The target is acyl-CoA thioester hydrolase from Micrococcaceae.

Target sequence: MITATIRPRIDDLGPAGHVHNTVLPAWFQEARHDLVEKFLTPQADNPLPLMIKEYTVTFHRELVLTPDVEIKIVVEKIGNSSFVLYEQAHQGGLLSCESRVVYIYVGSDNRPAPIPEDLRTYLKQHGAD

Starting minibinder: GYPMIIKFIFKKRRKDGDKIVHSLKARLIKGDEDRSADAVLASNGNPADLLRRAQIEALEKLFNQ

The predicted pose of the binder on its target:
Amino acid sequence: MITATIRPRIDDLGPAGHVHNTVLPAWFQEARHDLVEKFLTPQADNPLPLMIKEYTVTFHRELVLTPDVEIKIVVEKIGNSSFVLYEQAHQGGLLSCESRVVYIYVGSDNRPAPIPEDLRTYLKQHGAD
Amino acid sequence: GYPMIIKFIFKKRRKDGDKIVHSLKARLIKGDEDRSADAVLASNGNPADLLRRAQIEALEKLFNQ
Repeated sequence: MITATIRPRIDDLGPAGHVHNTVLPAWFQEARHDLVEKFLTPQADNPLPLMIKEYTVTFHRELVLTPDVEIKIVVEKIGNSSFVLYEQAHQGGLLSCESRVVYIYVGSDNRPAPIPEDLRTYLKQHGAD
Repeated sequence: GYPMIIKFIFKKRRKDGDKIVHSLKARLIKGDEDRSADAVLASNGNPADLLRRAQIEALEKLFNQ
């Protein structure tokens, strides 16, 4: 499981004192950075062999300036060429937002390819249970 | 209350010079509202930037219909 603590900034707030809806995807993006970086292959023709198939964000309640936001990310599902990240944002012990990102591992032809075994093992280490 | 749900489905991507062009569908569900819009985005291939830009661009189209 990946975890992060985010301290909201005053600049993240709209006029009503709530965090803008577009800010949360950026927080999830930052939290998943190390996971996505494992797929980076700098000297290949396709240095980041991932594409996004689907992204769903569900907002249950507004986020505010305090307390800090706790991010949790797990690998919910691992297919042959795909995997799903399940992401949660909690504030004050309450689930405020959740999202799912469906990634597809792609080969040099931009078509789905099997996830390499070392990366599959890494994803399993962050599985839900 | 009932949640607000934003869903993006990425349909196609193609290279265009130094950029990758993505076509996607965005769907916004909130209470009785259920709206969809199509969008086309260009990116440098960084998936982190793509998700943020997709949310902004597609939602602007949904709200500015």

Nothing here is measured experimentally; structures and binding effects alike are computational predictions.

## A charge reversal

What does D49R do in the binder's helix? The swap is predicted to be neutral, and the starting design remains the running best. Aspartate and arginine both only graze target Gln29, which may be why reversing the charge matters so little.

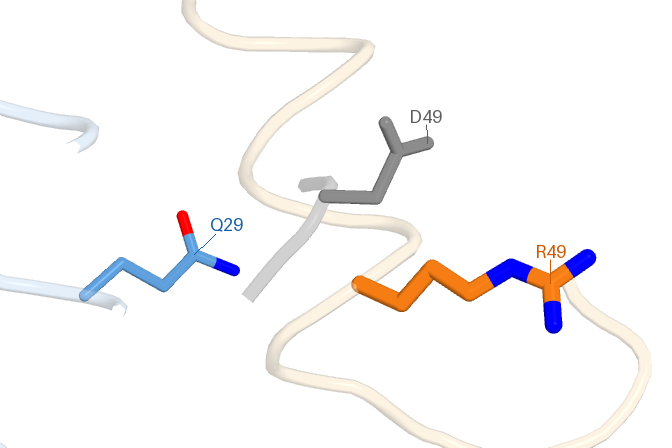
D49R beside target Gln29, with the old side chain gray, the new one orange and the target blue. The close-ups each come from a single predicted structure, whose polar contacts are dashed; a bond that most other predictions lack is treated as absent in the text.

## Strand and helix together

How does F8H in the binder's first strand fare with L51I and Q55T in the helix? This candidate scores far below the running best.

Binder Phe8 originally pairs its backbone with target Tyr55 and rests against that residue. Binder Leu51 meets target Ile52 and Tyr55, while binder Gln55 touches target Pro25. The candidate cannot be placed reliably, so its contacts are unknown. Disturbing two hydrophobic neighbors of target Tyr55 is a plausible cause.

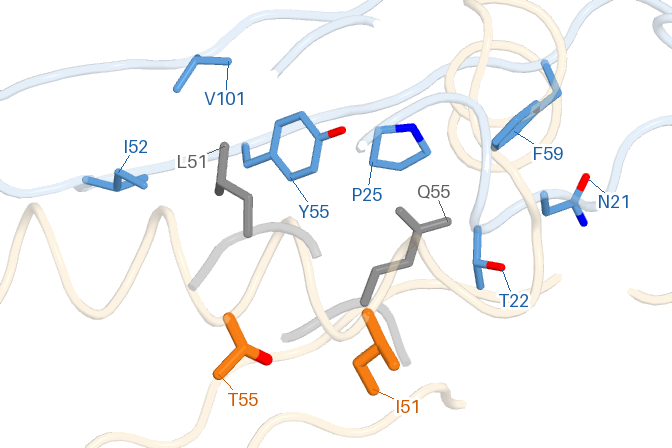
L51I and Q55T laid onto the earlier design's pose, near target Pro25, Ile52 and Tyr55.

## Two lysines and a leucine

What about the strand swaps K7I and K15H, together with L51F? The modelled interface deteriorates. Binder Ile7 lies against target Glu54, where lysine only brushed Tyr55 and Thr56, and binder His15 just reaches target Asn110. Binder Phe51 keeps leucine's contact with target Ile52 but loses Tyr55. The rigid ring may fit less well, though the three effects cannot be separated.

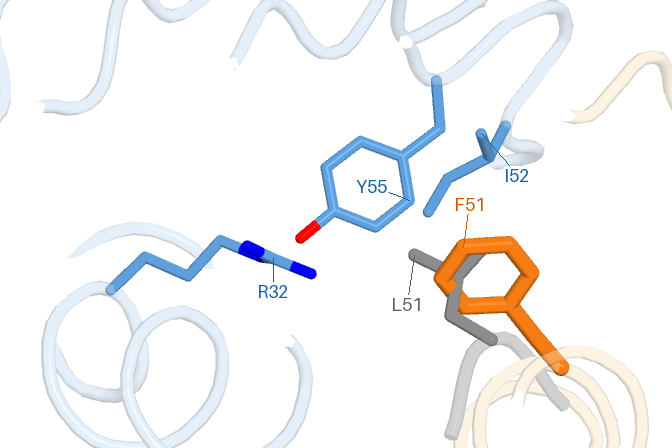
L51F near target Arg32, Ile52 and Tyr55, with the old binder laid onto the new pose.

## Threonine in the helix

What does Q55T do alone? It is superior by the score and becomes the running best. Like glutamine, binder Thr55 sits against target Pro25. Elsewhere, binder Tyr2 gains contact with target Arg61, and binder Leu50 with target Ile52. A shorter side chain may let the helix settle more comfortably. The result also points toward F8H or L51I as the trouble in the earlier combination.

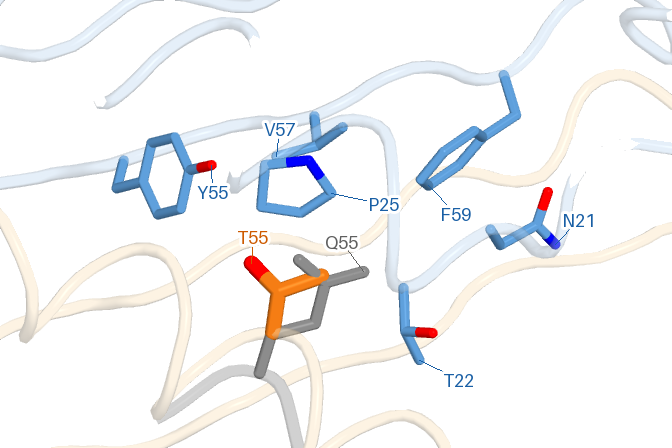
Q55T among target Thr22, Pro25, Val57 and Phe59.

## Histidine and valine

How does the design respond to K7H in the strand and I56V in the helix? The modelled interface improves, and both swaps carry forward. Binder Lys7 leaned on target Thr56, whereas His7 touches target Glu54 and hydrogen-bonds to it. Binder Val56 preserves isoleucine's contact with target Thr22. Giving the acidic glutamate a partner is an appealing explanation, but neither swap is tested alone.

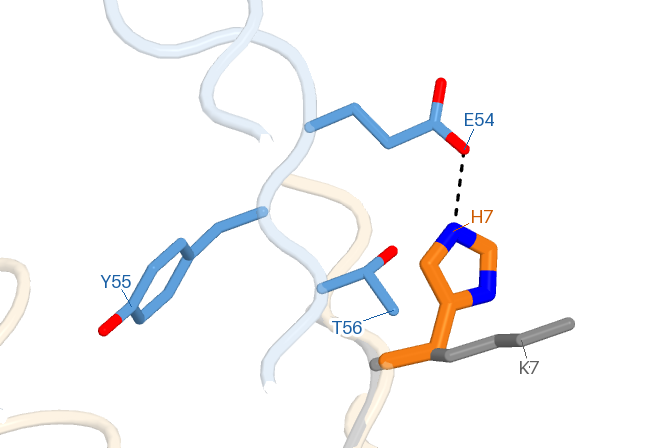
K7H beside target Glu54, Tyr55 and Thr56.

## A ring on the strand

What happens with I5F in the first strand? The swap is computed to be unfavorable. Binder Ile5 rests on target Thr58, but Phe5 meets target Thr56 instead, as binder His7 now also does. This position may prefer a beta-branched residue, one that forks close to the backbone, since that shape suits strands and here stays beside target Thr58.

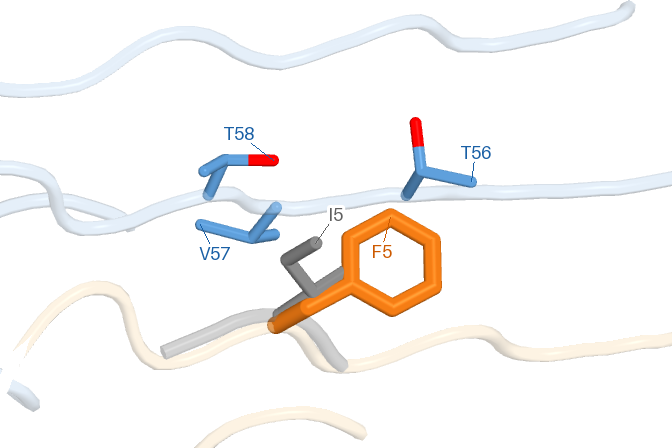
I5F opposite target Thr56, Val57 and Thr58.

## Methionine out, methionine in

Where do M4N and H7R in the strand, plus L50M in the helix, leave the design? They put it far below the running best.

Binder Asn4 retains the backbone hydrogen bond to target Phe59 but loses methionine's packing against it. Binder Met50 gives up leucine's contact with target Ile52, and other helix contacts with target Thr22, Pro25 and Gln29 disappear. Binder Arg7 does form a salt bridge with target Glu54, but the lost packing probably outweighs it.

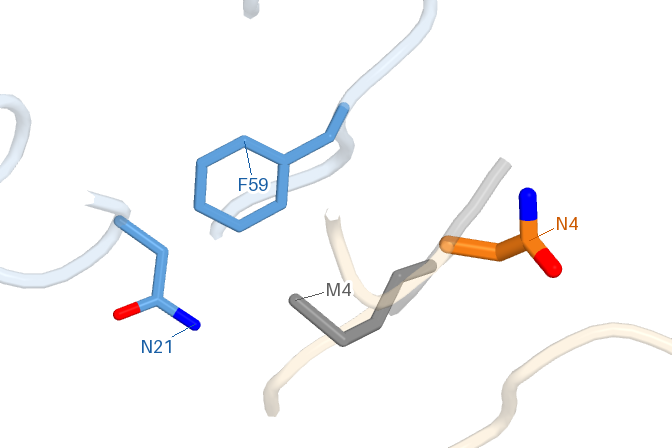
M4N near target Asn21 and Phe59.

## Neutral polar side chains

What follows from Y2T in the opening loop, F8N in the strand and E60Q in the helix? The combination is predicted to be strongly deleterious, and no trustworthy bound arrangement emerges. Binder Tyr2 only skimmed target Phe59 and His60, and binder Glu60 hardly reached target Thr22. Suspicion therefore falls mainly on removing binder Phe8, the aromatic partner of target Tyr55.

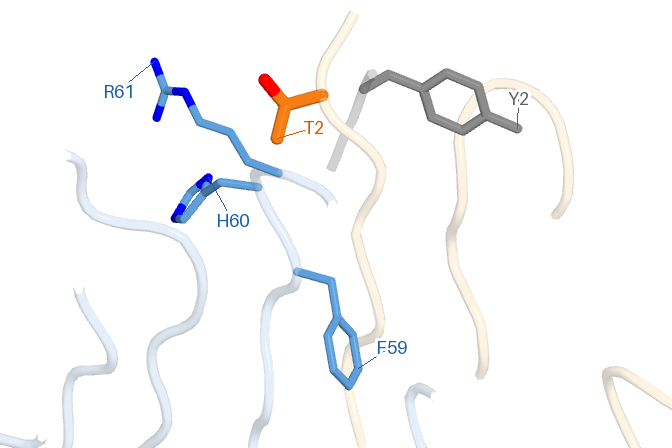
Y2T near target Phe59, His60 and Arg61.

## Relocating a phenylalanine

What if F8S removes a ring from the strand while L51F adds one to the helix? The modelled interface deteriorates sharply. Binder Ser8 still touches target Tyr55 and keeps the backbone bond, but offers much less nonpolar surface. Binder Phe51 holds only target Ile52, where leucine also reached Tyr55 and Val101. New contacts elsewhere apparently cannot make up for thinning this hydrophobic cluster.

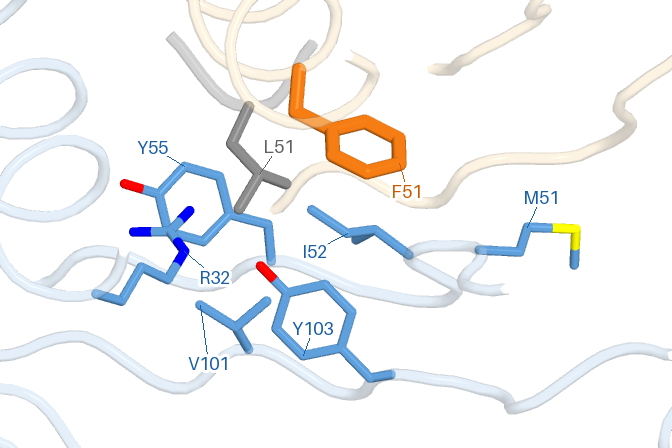
L51F among target Ile52, Tyr55, Val101 and Tyr103.

## Strand and loop together

How do I5T and H7R fare alongside A48Q, in the loop before the helix? This candidate scores above the running best and replaces it, bringing all three swaps along.

Binder Thr5 turns a packing contact with target Thr58 into a hydrogen bond, and binder Arg7 replaces histidine's hydrogen bond to target Glu54 with a salt bridge. Binder Ala48 scarcely reached target Gln29, but the longer Gln48 hydrogen-bonds to target His33 and Glu37 and lies against Val36 and Leu40. Each change looks chemically well matched, so none can take sole credit.

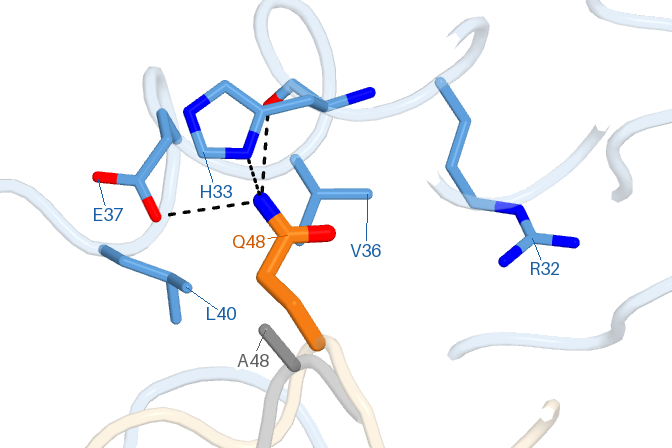
A48Q beside target His33, Val36, Glu37 and Leu40.

## Aspartate and methionine

What is the effect of I9D in the strand with T55M in the helix? The pair is inferior by the score. Binder Ile9 made only glancing contact with target Lys53 and Glu54, and aspartate now puts a negative charge near that glutamate. Binder Met55 reaches beyond target Pro25 to Thr22, Val57 and Phe59, while binder Arg52 loses its contact with the proline. Repulsion, crowding or both could be responsible.

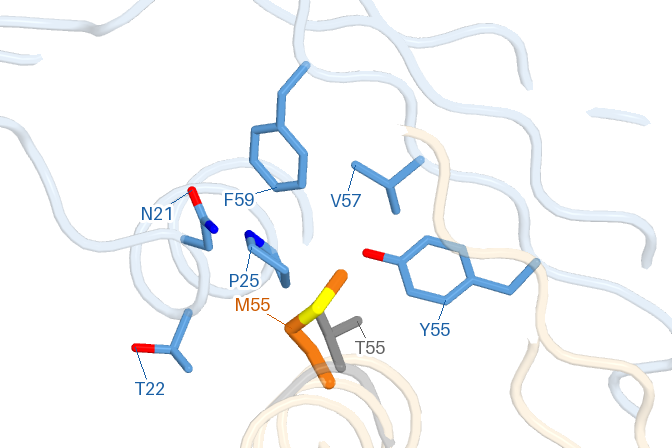
T55M among target Thr22, Pro25, Val57 and Phe59.

## Revisiting isoleucine

Do the strand swaps T5I and D16E change anything? The candidate scores about level with the running best, which stays as it is. Binder Ile5 trades the hydrogen bond to target Thr58 for packing, and neither acid at binder position 16 steadily touches the target. Either beta-branched residue seems acceptable at position 5, suggesting that I5T was not the main source of the earlier gain.

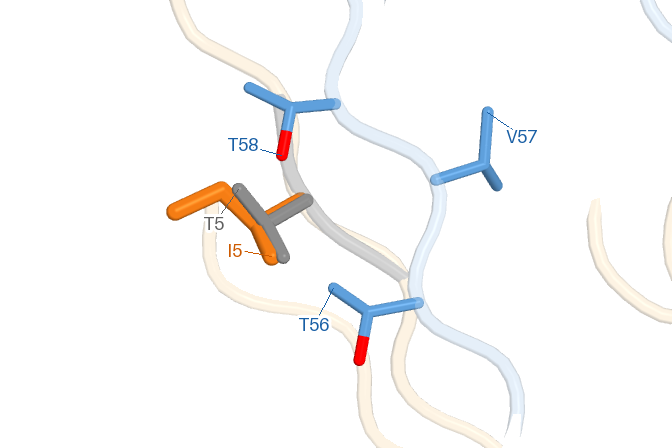
T5I opposite target Thr56, Val57 and Thr58.

## Two shorter side chains

What comes of pairing M4T with L51V? Together they are computed to be highly unfavorable. Binder Thr4 keeps the backbone bond to target Phe59 but, like asparagine, lacks methionine's packing there. Binder Val51 still meets target Ile52 and Tyr55 but falls short of Val101. Both sites may need the reach of a longer nonpolar side chain.

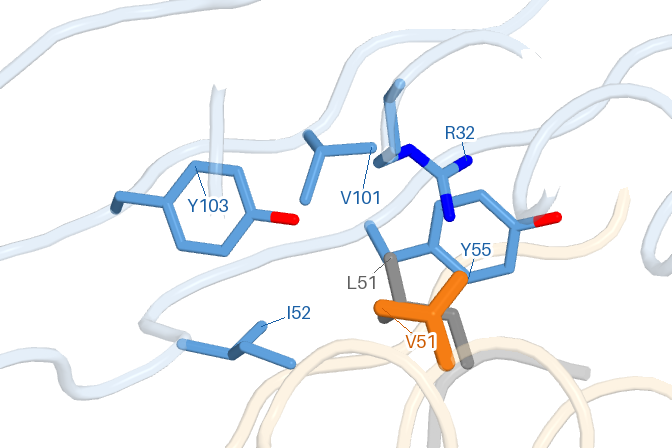
L51V near target Ile52, Tyr55 and Val101.

## A leucine and two methionines

How does F8L fare with the helix swaps R52M and V56M? The candidate scores below the running best.

All three keep their partners: binder Leu8 meets target Tyr55, binder Met52 meets target Pro25 and Ala26, and binder Met56 meets target Thr22. These contacts alone do not explain the decline. Elsewhere, some contacts appear, but hydrogen bonds to target Glu37 and from binder Asp49 to target Gln29 vanish, hinting at a shifted fit.

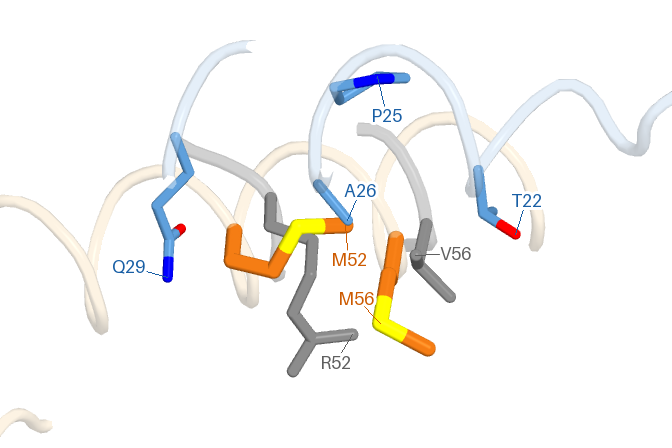
R52M and V56M beside target Thr22, Pro25, Ala26 and Gln29.

## Leucine in the loop

What does Q48L do by itself? It is predicted to be neutral, so the running best keeps glutamine. Binder Leu48 gives up the hydrogen bonds to target His33 and Glu37 but nestles against His33, Val36 and Leu40. Covering this partly hydrophobic stretch of target helix may matter more than making those particular bonds.

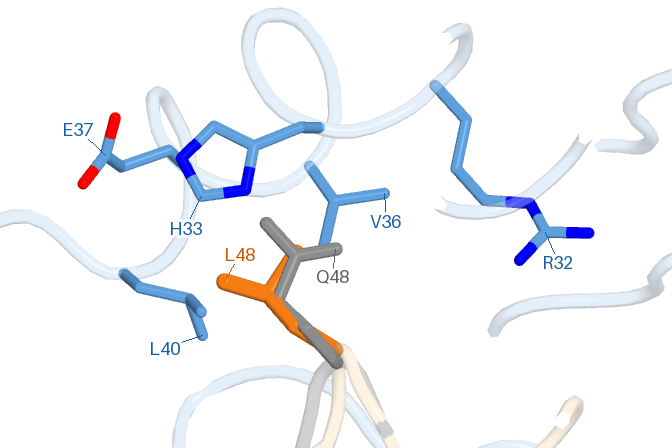
Q48L beside target His33, Val36, Glu37 and Leu40.

## The terminus and the strand

What happens when G1L at the binder's tip joins I9R and F10L in the strand? The result is far inferior by the score.

Binder position 1 still has no lasting target contact, while binder Arg9 gains a salt bridge with target Glu54. Binder Leu10 stays paired with target Lys53, but touches Met51 in place of phenylalanine's partner Ile52. Binder Arg13 also loses its hydrogen bond to the backbone of target Leu50. The missing ring may cost more than the salt bridge supplies.

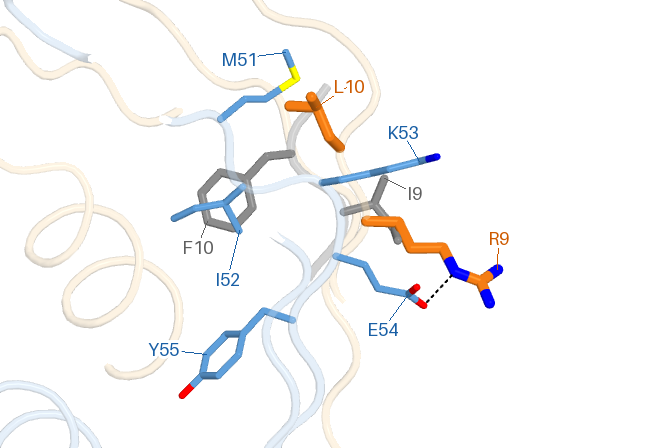
F10L and I9R opposite target Met51, Ile52, Lys53 and Glu54.

## Two rings on the helix

How does I6V in the strand combine with L51F and T55F? The modelled interface deteriorates severely.

Binder Val6 preserves the backbone bond to target Val57. Binder Phe51 keeps leucine's partners this time and adds target Arg32, while binder Phe55 spreads from target Pro25 to Asn21, Thr22, Val57 and Phe59. Yet binder Gln48, Asp49 and Arg52 lose their respective links to target Glu37, Gln29 and Pro25. The bulky rings may touch more residues while seating the helix less well.

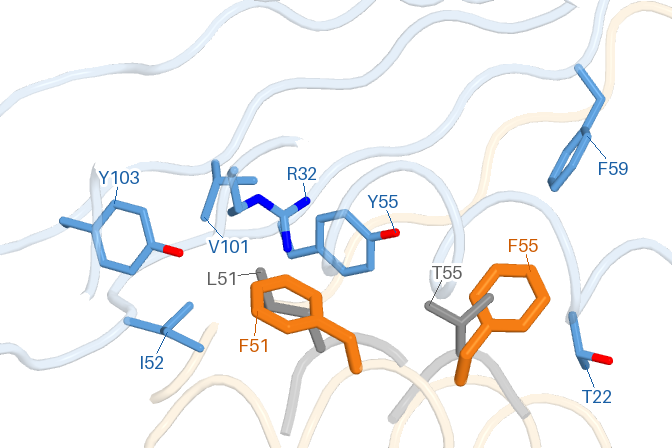
L51F and T55F among target Thr22, Arg32, Ile52, Tyr55 and Phe59.

## What the predictions favor

The best design overall carries I5T, K7R (by way of histidine), A48Q, Q55T and I56V. It scores far above the start, and its interface is predicted with confidence.

Final sequence: GYPMTIRFIFKKRRKDGDKIVHSLKARLIKGDEDRSADAVLASNGNPQDLLRRATVEALEKLFNQ

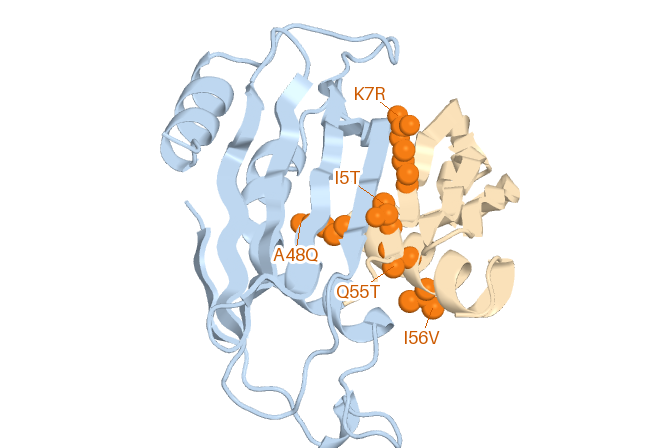
The final complex, with the target pale blue, the binder pale orange and side chains that differ from the start as orange spheres.

The predictions favor a binder strand whose positions 4, 6, 8 and 10 pair backbone to backbone with target Phe59, Val57, Tyr55 and Lys53. Binder Met4, Phe8 and Phe10 add substantial nonpolar surface, and Leu51 on the binder's helix fits against target Ile52, Tyr55 and Val101. Every candidate replacing one of these four scores lower, although each also carries other swaps.

Around that core, the favored binder has threonine or isoleucine at position 5 beside target Thr58, and a partner such as arginine at 7 for target Glu54. Glutamine or leucine at binder position 48 covers target Val36 and Leu40, while compact binder Thr55 and Val56 meet target Pro25 and Thr22.

The predictions argue against small or polar replacements in the core, a ring at binder position 5 and, less certainly, an acid near target Glu54 or extra bulk at binder positions 51 and 55. Added contacts and salt bridges appear to help only when the core packing survives.